Q: The target is an endonuclease/exonuclease/phosphatase domain-containing protein from Malvoideae, possibly just one domain: MKVLSWNVRGLGKTQTVNRLKNSLRRSNPQVLFLMETKLNARRMERVRHMCGYRFGVDVGSVGSMGGLSIGWKPECDVRLLSYSQFHIDVVIQESETLKRRFTGFYGRPAERDRDLSWNLLRQLHSNQSMPLLVAGDFNEIMYSYEKKGRRIRPERNMVRF

The starting binder is an antibody Fv, numbered sequentially along each chain: VH: QVQLQESGPGLVKPSETLSLTCTVSGGSISSGGYYWGWIRQPPGKGLEWIGSIDSTGRTNYNPSLKSRVTISVDTSKNQFSLKMNSMTAADTAVYYCARDHSNTLPVDPNGVVTDISYWGQGTLVTVSS VL: QSALTQPPSVSGAPGQRVAISCTGSSANVKRLHLVHWYQQLPRTAPKLLIYGNDKRPSGVPDRFSGSQSGTSASLVITGLQPEDEADYFCQSLDNNLDTKVFGTGTKVTVL

This is the structural model for those sequences.
């Protein structure tokens, strides 16, 4: 399963949307997670559909700040678990016997205490046994479950600086 | 305003198969974004979630019941159904259909309801010879 | 085999405060995921009362509140009213995030 995570830093301009669409043509991910969309939910839904993702969840920005979106292809069985201004948390049923959890986080150094967001994530994921992908503050993440069990990778990008 | 109504037999003999149908009105199963589910309640007891189905036919079942439960959907009739094999007296309960949870935001202007928000009236199923 | 334990009953006089606990009680539910609460009036279907630990759907009075501490959740009713007399159920997911599990139920009696 291909998952693309991207901090788009605003999708208000047509040029940025076109750049996103071109990247998606190349990678063709089954699941797309976007951060800093800077759109309300209605506008983000339209952009997500234009990018070829009819199914998804869009968390509108507060004013000009934030915004999260997750979209998935029709063949993906995705169930929403929880969301906030700073996260979207889903279960992906890839096959009858294979489940995966994806938790997308966004922390903003200027406005938010990312330690609180990380503490919540740790609480939500305690005693978790299924394959897990945690994505945050990155332009792009690709993740394969083929040889990996449940874990948060020690790739410091999820750690507060 | 979504409404759900259960239909099916009120009496089932031991070892036979229960078949119930839920008819949805005021909303469309085919539009997607929701799961549709079955919950039961033995008289005077608590609630037990049976399972759910989405508009594409994908199911999720309670593991304790999975071996004898089949949930199906007919989007052209705006209905979903429950079959439960090998019924026993312990299966006597009120059976509810419900709109299970939402993958669509927002559900209302101030928040999102991500779990069971609309319930049918329930139908009593008695298992007796 | 309920995975969530609630007290069987609680009672209070009109205007008083009552609290209902909901605790993971099995190996399959050691820590709570998001907790939802349902009110069931006599001979009626359950009604969603609190979702996502602490959020109220439109139309639910603010005298109902919820909280969650990882292994336990609580529903609090302040200013208890005669119409609050009902059964209350908590609900969460099992550790595998597959199965919706309900609490054992609590009967609230208004004296």
């Amino acid at each position: 399963m291909k998952v693309l995570s991207w901090n788009v830093r605003g999708l208000g301009k047509t040029q940025t949307v076109n750049r996103l669409k071109n990247s998606l043509r190349r990678s063709n991910p089954q699941v797309l997670f976007l951060m800093e969309t800077k759109l309300n939910a209605r506008r983000m839904e339209r952009v997500r559909h234009m990018c070829g993702y009819r199914f998804g969840v869009d968390v509108g920005s507060v004013g000009s700040m934030g915004g999260l979106s997750i979209g998935w292809k029709p063949e993906c069985d995705v169930r929403l678990l929880s969301y906030s201004q700073f996260h979207i948390d889903v279960v992906i049923q890839e096959s009858e016997t294979l489940k995966r959890r994806f938790t997308g986080f966004y922390g903003r150094p200027a406005e938010r205490d990312r330690d609180l967001s990380w503490n919540l994530l740790r609480q939500l994921h305690s005693n978790q046994s299924m394959p897990l992908l945690v994505a945050g503050d990155f332009n792009e993440i690709m993740y394969s479950y083929e040889k990996k069990g449940r874990r948060i990778r020690p790739e410091r990008n999820m750690v507060r600086f | 305003q979504v409404q759900l109504q259960e239909s099916g037999p009120g009496l089932v003999k031991p070892s036979e198969t229960l078949s119930l149908t839920c008819t949805v009105s005021g909303g469309s199963i085919s539009s997607g974004g929701y799961y549709w589910g079955w919950i039961r309640q033995p008289p005077g007891k608590g609630l037990e979630w049976i399972g759910s189905i989405d508009s594409t036919g994908r199911t999720n079942y309670n593991p304790s019941l999975k071996s004898r439960v089949t949930i199906s959907v007919d989007t052209s009739k705006n209905q979903f159904s429950l079959k439960m094999n090998s019924m026993t007296a312990a299966d006597t309960a009120v059976y509810y259909c419900a709109r299970d949870h939402s993958n669509t935001l927002p559900v209302d202007p101030n928040g999102v309801v991500t779990d069971i928000s609309y319930w049918g009236q329930g139908t009593l199923v008695t298992v007796s010879s | 085999q309920s995975a969530l334990t609630q007290p069987p009953s609680v009672s209070g006089a009109p205007g008083q405060r009552v609290a209902i606990s909901c605790t993971g009680s099995s190996a399959n539910v050691k820590r709570l995921h998001l907790v939802h609460w349902y009110q069931q009036l006599p001979r009626t279907a359950p009604k969603l009362l609190i979702y996502g630990n602490d959020k109220r759907p439109s139309g639910v009075p603010d005298r109902f509140s919820g909280s969650q501490s990882g292994t336990s959740a609580s529903l609090v009713i302040t200013g208890l009213q005669p119409e609050d007399e009902a059964d209350y159920f908590c609900q969460s997911l099992d550790n595998n995030l597959d199965t919706k599990v309900f609490g054992t139920g609590t009967k609230v009696t208004v004296l």

How does it sit?

A: All structures and binding effects here are computed predictions, not laboratory measurements. The Fv lies across the target strand from Asp77 to Tyr83. VH CDR-H1 and CDR-H2 meet the Asp77 end, CDR-H3 reaches Val57 and Tyr83, and VL covers Leu81, Val91 and Met130. Below, binder residues carry VH or VL; unlabelled residues are the target's.

Q: What does VH p.Asn103Asp + VL p.Leu97Val do?

A: VH Asn103, in CDR-H3, hydrogen-bonds to the Val78 and Leu80 backbone; VL Leu97, in CDR-L3, packs against Leu81, Val91, Arg101 and Met130. Predicted binding is essentially unchanged, so the parent, the best design so far, stays. The pose differs: the aspartate makes a backbone bond with Gln85, and the valine meets Val59 and Tyr83.

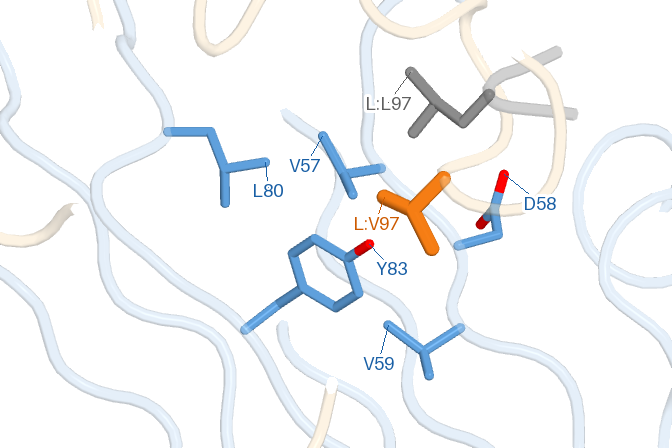
VL p.Leu97Val near target Val59 and Tyr83, with the old side chain gray, the new orange and target residues blue. Dashes in these pictures mark polar contacts in a single prediction; the discussion ignores those that don't recur across predictions.

Q: And VH p.Tyr35Phe + VH p.Asn103Lys + VL p.Leu34Pro?

A: VH Tyr35, in CDR-H1, bonds to Asp77 and leans on Arg79; VH Asn103 holds the strand backbone; VL Leu34, in CDR-L1, touches Ser82. The combination is computed to be strongly unfavorable. No reliable pose emerges. Losing the hydroxyl and amide could cost hydrogen bonds, and proline could distort its loop.

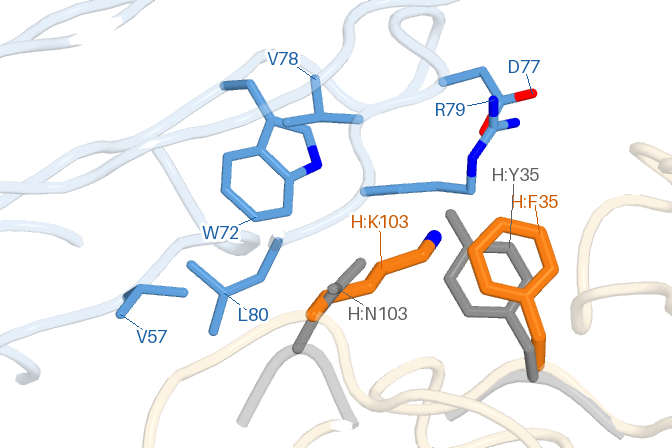
VH p.Asn103Lys + VH p.Tyr35Phe, overlaid on the parent's pose near target Asp77 to Leu80.

Q: What about VH p.Arg58Asn + VL p.Leu97Phe?

A: VH Arg58, in CDR-H2, bonds to the backbone of Pro74, Glu75 and Cys76 and rests on Asp77; VL Leu97 covers the Leu81 patch. Predicted binding is weaker. The placement is uncertain, though asparagine may be too short for that loop.

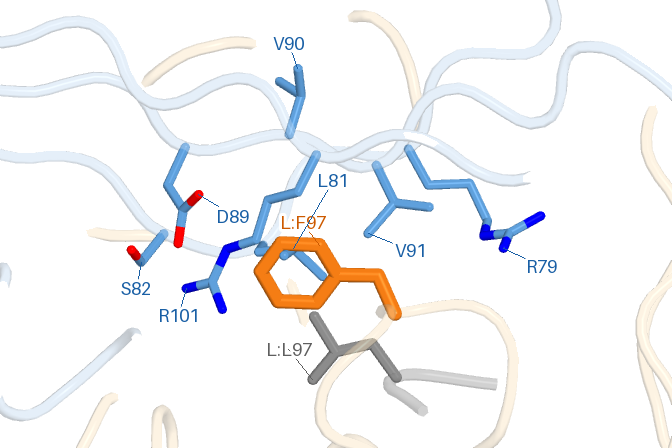
VL p.Leu97Phe, overlaid on the parent's pose near target Leu81 and Val91.

Q: VH p.Tyr35Asp + VH p.Asn60Ser + VH p.Val112Ile?

A: VH Tyr35 bonds to Asp77, while VH Asn60 in CDR-H2 grazes Arg79 and VH Val112 in CDR-H3 grazes Tyr83. This mutant's predicted binding is much weaker. It has no dependable pose; the new aspartate might repel Asp77.

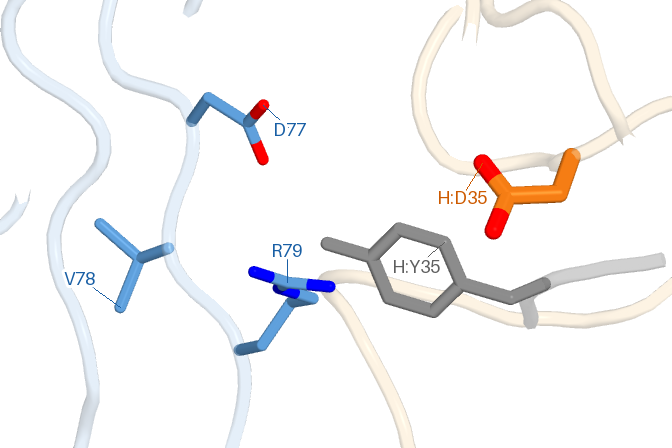
VH p.Tyr35Asp beside target Asp77, Val78 and Arg79.

Q: How does VH p.Asn60His + VL p.Leu97Tyr + VL p.Asp98Thr fare?

A: VH Asn60 skims Arg79, VL Leu97 sits on the Leu81 patch, and VL Asp98 forms a salt bridge with Lys99. The set is computed to be favorable and becomes the parent. In a shifted pose, the histidine hydrogen-bonds to Asp77 and Arg79. The tyrosine packs against Leu81, Val91 and Met130, its backbone bonding to Arg79. These bonds plausibly outweigh the salt bridge that threonine gives up.

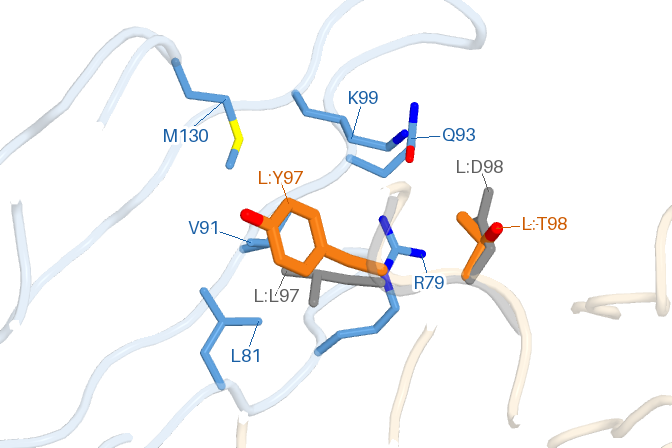
VL p.Leu97Tyr + VL p.Asp98Thr near target Arg79, Leu81 and Lys99, with the old binder overlaid on the new pose.

Q: What happens with VH p.Asn103Tyr + VL p.Tyr97Leu?

A: VH Asn103 now only brushes the strand and its neighbors, while VL Tyr97 holds the patch and Arg79. Predicted binding hardly moves, and the parent stays. The new tyrosine just grazes Val78. Leucine keeps the packing and backbone bond, suggesting that neither needs a ring.

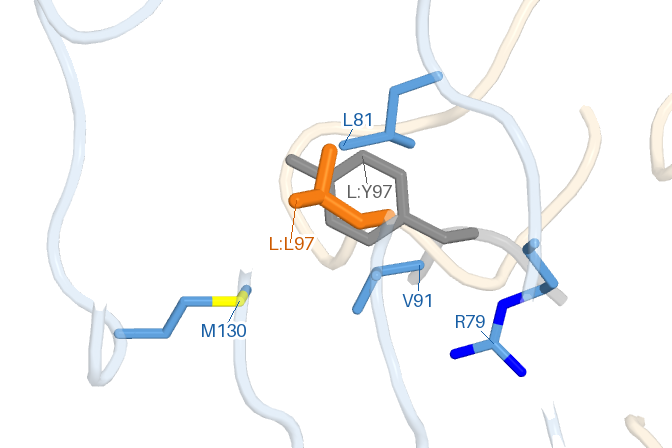
VL p.Tyr97Leu among target Arg79, Leu81, Val91 and Met130.

Q: And VH p.Tyr35Arg + VL p.Thr98Ser?

A: VH Tyr35 lightly touches Val78, and VL Thr98 skims Arg79, Gln93 and Lys99. The pair is computed to be neutral and is not kept. Arginine gains a salt bridge with Asp77 and a bond to the Val78 backbone, but approaches the like-charged Arg79. Serine stays peripheral. VH Arg58 loses its Cys76 bond and VH His60 its Arg79 bond, perhaps cancelling the gains.

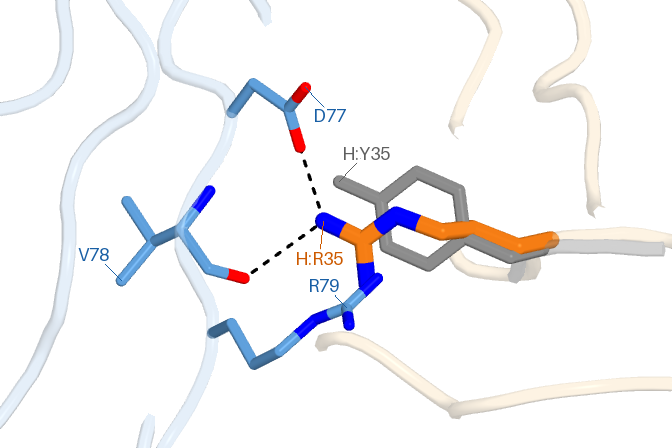
VH p.Tyr35Arg near target Asp77 to Arg79, with the old binder overlaid on the new pose.

Q: What of VH p.Leu105Gly + VL p.Tyr97Arg?

A: VH Leu105, in CDR-H3, brushes Val57 and Asp58; VL Tyr97 covers the hydrophobic patch. Predicted binding is far weaker, with no trustworthy pose. Glycine may loosen the loop, and arginine may be repelled by Arg79 and Lys99.

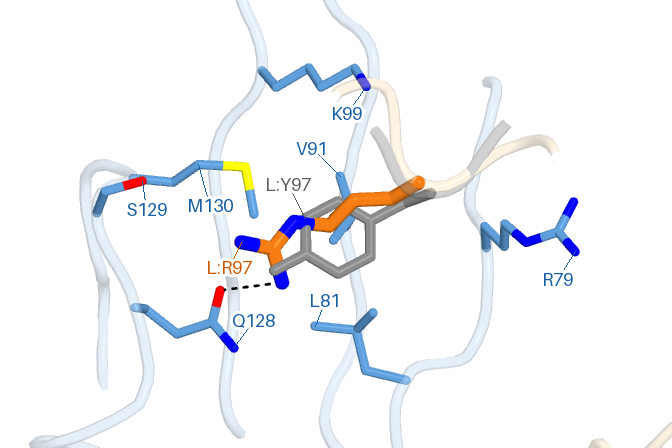
VL p.Tyr97Arg near target Arg79, Leu81 and Lys99.

Q: VH p.Arg58Asp + VH p.Asp108Val + VL p.Leu34Tyr?

A: VH Arg58 bonds to the Pro74 and Cys76 backbone. VH Asp108, in CDR-H3, grazes Asn40, Ala41 and Gly60. VL Leu34 lies along Leu80 to Tyr83, pairing backbones with Leu81. Together the mutations are computed to be very unfavorable. The pose is unresolved, but an acid seems ill suited beside Glu75 and Asp77, and tyrosine could crowd the strand.

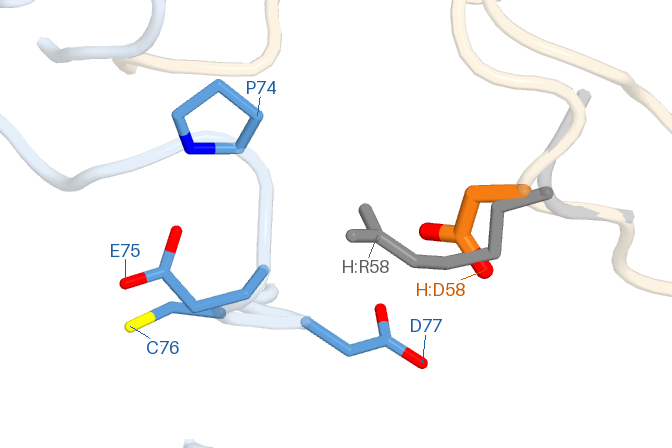
VH p.Arg58Asp, overlaid on the parent's pose at target Pro74 to Asp77.

Q: How about VH p.Arg58Glu + VH p.Asp108Gln + VL p.Leu93Met?

A: VH Arg58 and VH Asp108 start as just described; VL Leu93, in CDR-L3, skims Leu80 and Leu81. Much weaker binding is predicted, without a settled pose. Glutamate is longer than aspartate, but likewise cannot donate hydrogen bonds to backbone carbonyls.

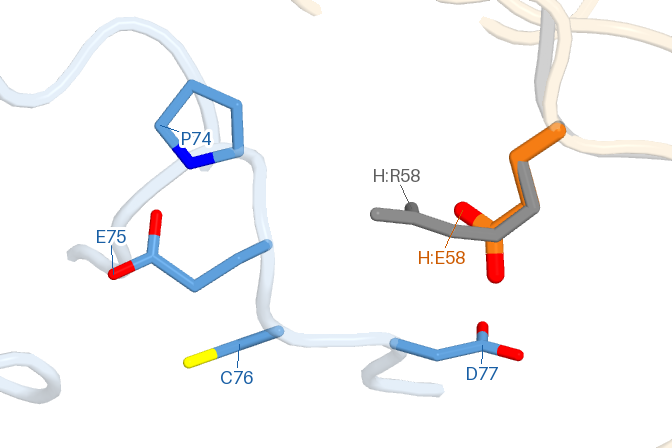
VH p.Arg58Glu, overlaid on the parent's pose at target Pro74 to Asp77.

Q: And VH p.Arg58Pro + VH p.Pro109Leu + VL p.Thr98Val?

A: VH Arg58 holds the Pro74 loop, VH Pro109 in CDR-H3 packs against Val59, Gly60 and Val62, and VL Thr98 makes glancing contacts. This is computed to be strongly unfavorable. No convincing pose appears. Removing one proline and adding another could reshape both loops.

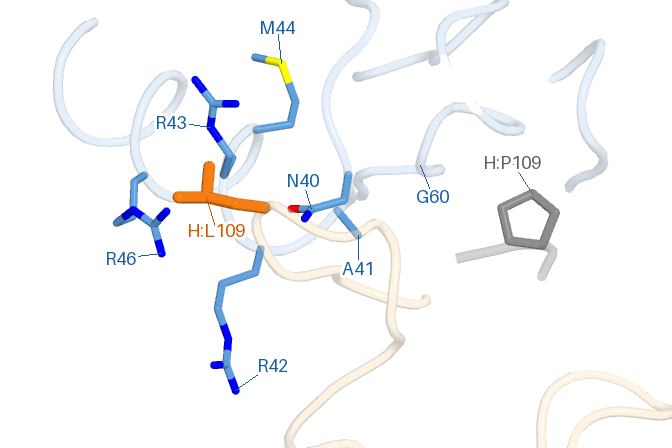
VH p.Pro109Leu, overlaid on the parent's pose near target Asn40, Ala41 and Gly60.

Q: What does VH p.Arg58Lys + VL p.Leu34Arg + VL p.Thr98Val give?

A: The old residues respectively hold the Pro74 loop, line the Leu81 strand and brush Lys99. Predicted binding is again far weaker, and the placement unreliable. Lysine keeps the charge but lacks arginine's branched set of donors, while VL Arg34 may put charge where leucine packed.

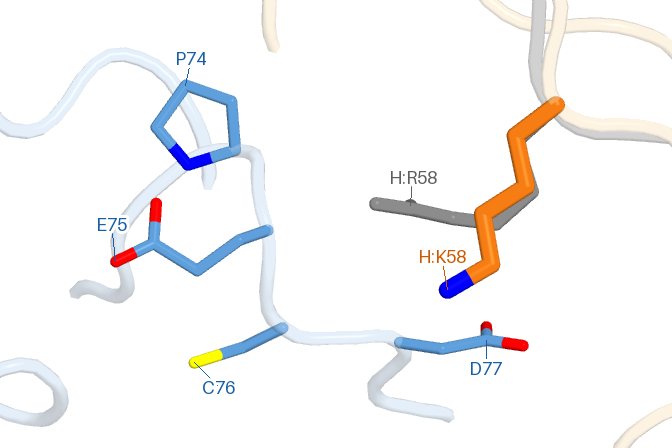
VH p.Arg58Lys, overlaid on the parent's pose at target Pro74 to Asp77.

Q: What about VH p.Gly32Arg + VH p.Thr104Arg?

A: VH Gly32, in CDR-H1, has no steady contact, and VH Thr104, in CDR-H3, grazes Gly56. Predicted binding is stronger, making this the parent. The pose shifts, and both arginines pack against Phe55, with VH Arg32 also reaching Pro74. The added packing probably offsets VH Arg104's closeness to the like-charged Arg54 and VH Arg58's lost bonds to Pro74 and Cys76.

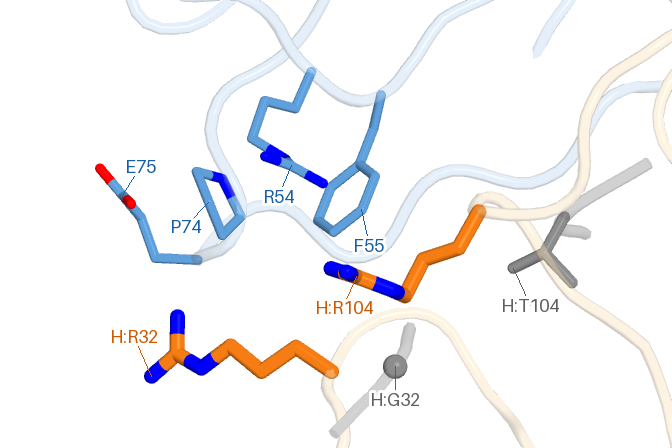
VH p.Gly32Arg + VH p.Thr104Arg near target Arg54, Phe55 and Pro74, with the old binder overlaid on the new pose.

Q: VH p.Arg58Lys + VH p.Asn110Leu + VL p.Thr98Gln?

A: VH Arg58 now bonds to the Glu75 backbone and rests on Asp77. VH Asn110, in CDR-H3, skims Ala41, Asp58 and Val59, and VL Thr98 bonds to Lys99. The mutant is computed to be very unfavorable. Lysine only grazes Glu75 and Asp77, leucine brushes Arg42, and glutamine packs against Lys99 without the bond. Charge alone seems insufficient at VH 58, though that mutation is never isolated.

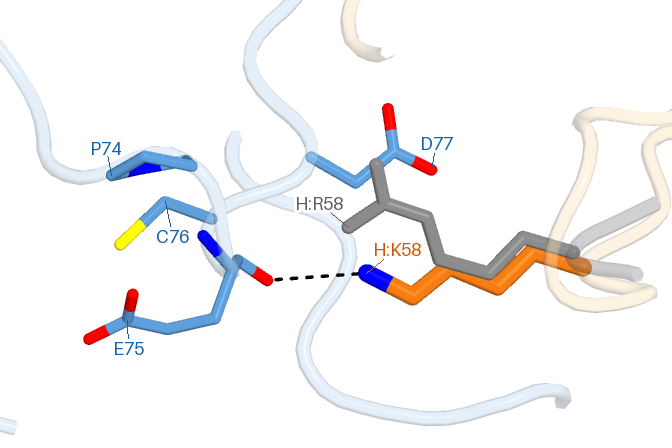
VH p.Arg58Lys beside target Pro74 to Asp77.

Q: And VH p.Pro106Ser + VL p.His33Tyr + VL p.Lys100Ile?

A: VH Pro106 in CDR-H3 and VL Lys100 in CDR-L3 lack steady contacts; VL His33, in CDR-L1, packs against Leu81. Stronger binding is predicted, and this becomes the parent. Serine hydrogen-bonds to Asp58, tyrosine stays on Leu81, and isoleucine makes no lasting contact. As the pose shifts, VH Arg32 gains a salt bridge with Glu45, and VH Arg58 and VH Asn103 regain bonds to the target backbone. These polar contacts may explain the gain, despite some lost packing.

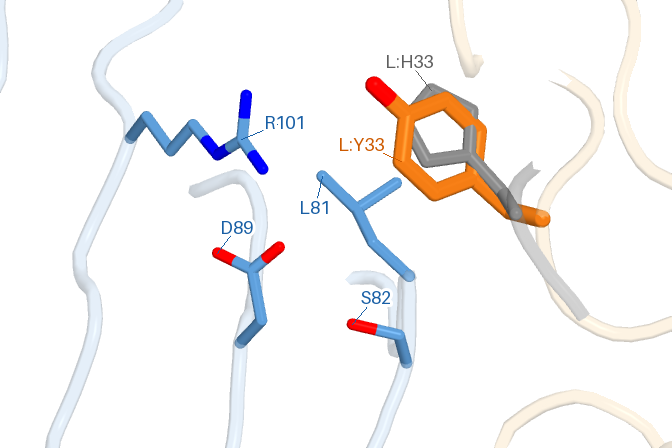
VL p.His33Tyr near target Leu81 and Ser82.

Q: What does VL p.Arg31Ser + VL p.Tyr97Glu do?

A: VL Arg31, in CDR-L1, bonds to the Gln123 backbone, and VL Tyr97 covers Leu81, Val91 and Met130. Predicted binding is about level, so the parent stays. Serine merely brushes Gln123. Glutamate keeps the packing, makes a backbone bond to Arg79 and pairs with Lys99, which may compensate.

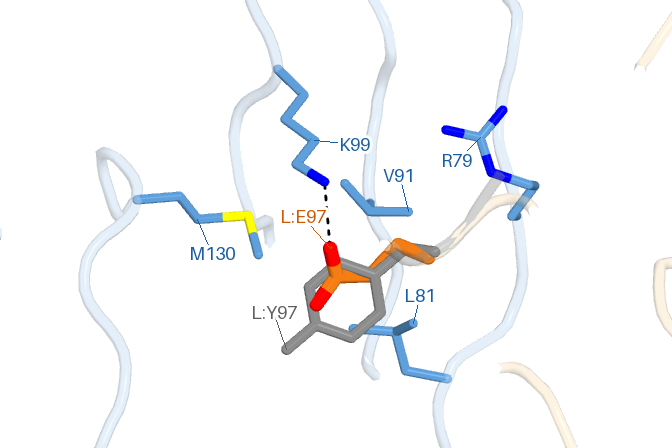
VL p.Tyr97Glu near target Leu81, Val91 and Lys99.

Q: Which design is best overall?

A: The current parent, whose predicted binding is far stronger than the start's, with a confidently modelled interface. It carries VH p.Gly32Arg + p.Asn60His + p.Thr104Arg + p.Pro106Ser and VL p.His33Tyr + p.Leu97Tyr + p.Asp98Thr + p.Lys100Ile: VH: QVQLQESGPGLVKPSETLSLTCTVSGGSISSRGYYWGWIRQPPGKGLEWIGSIDSTGRTHYNPSLKSRVTISVDTSKNQFSLKMNSMTAADTAVYYCARDHSNRLSVDPNGVVTDISYWGQGTLVTVSS VL: QSALTQPPSVSGAPGQRVAISCTGSSANVKRLYLVHWYQQLPRTAPKLLIYGNDKRPSGVPDRFSGSQSGTSASLVITGLQPEDEADYFCQSLDNNYTTIVFGTGTKVTVL

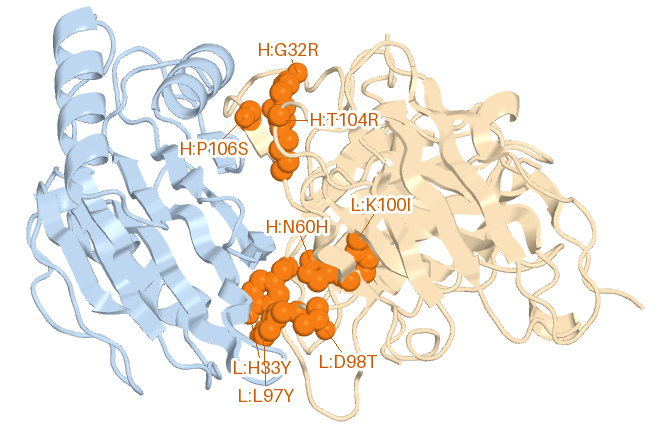
The final complex, target pale blue and binder pale orange, with side chains that differ from the start as orange spheres.

Q: What does this target want from a binder?

A: The predictions favor hydrogen-bonding side chains along Pro74 to Leu80: arginine at VH 58, histidine at VH 60 and asparagine at VH 103, the last apparently replaceable. They favor arginines at VH 32 and VH 104, both finally paired with Glu45, and a CDR-H3 that follows Asp58 to Gly60 using backbone bonds, serine at VH 106 and proline at VH 109. Around Leu81, they favor packing from VL Leu34, VL Tyr33 and VL 97, where tyrosine, leucine and glutamate all fit.

They argue against replacing VH Arg58, even with lysine, or VL Leu34, and against aspartate at VH 35, glycine at VH 105 or arginine at VL 97. Because the mutations come in groups, each single-position preference remains an inference.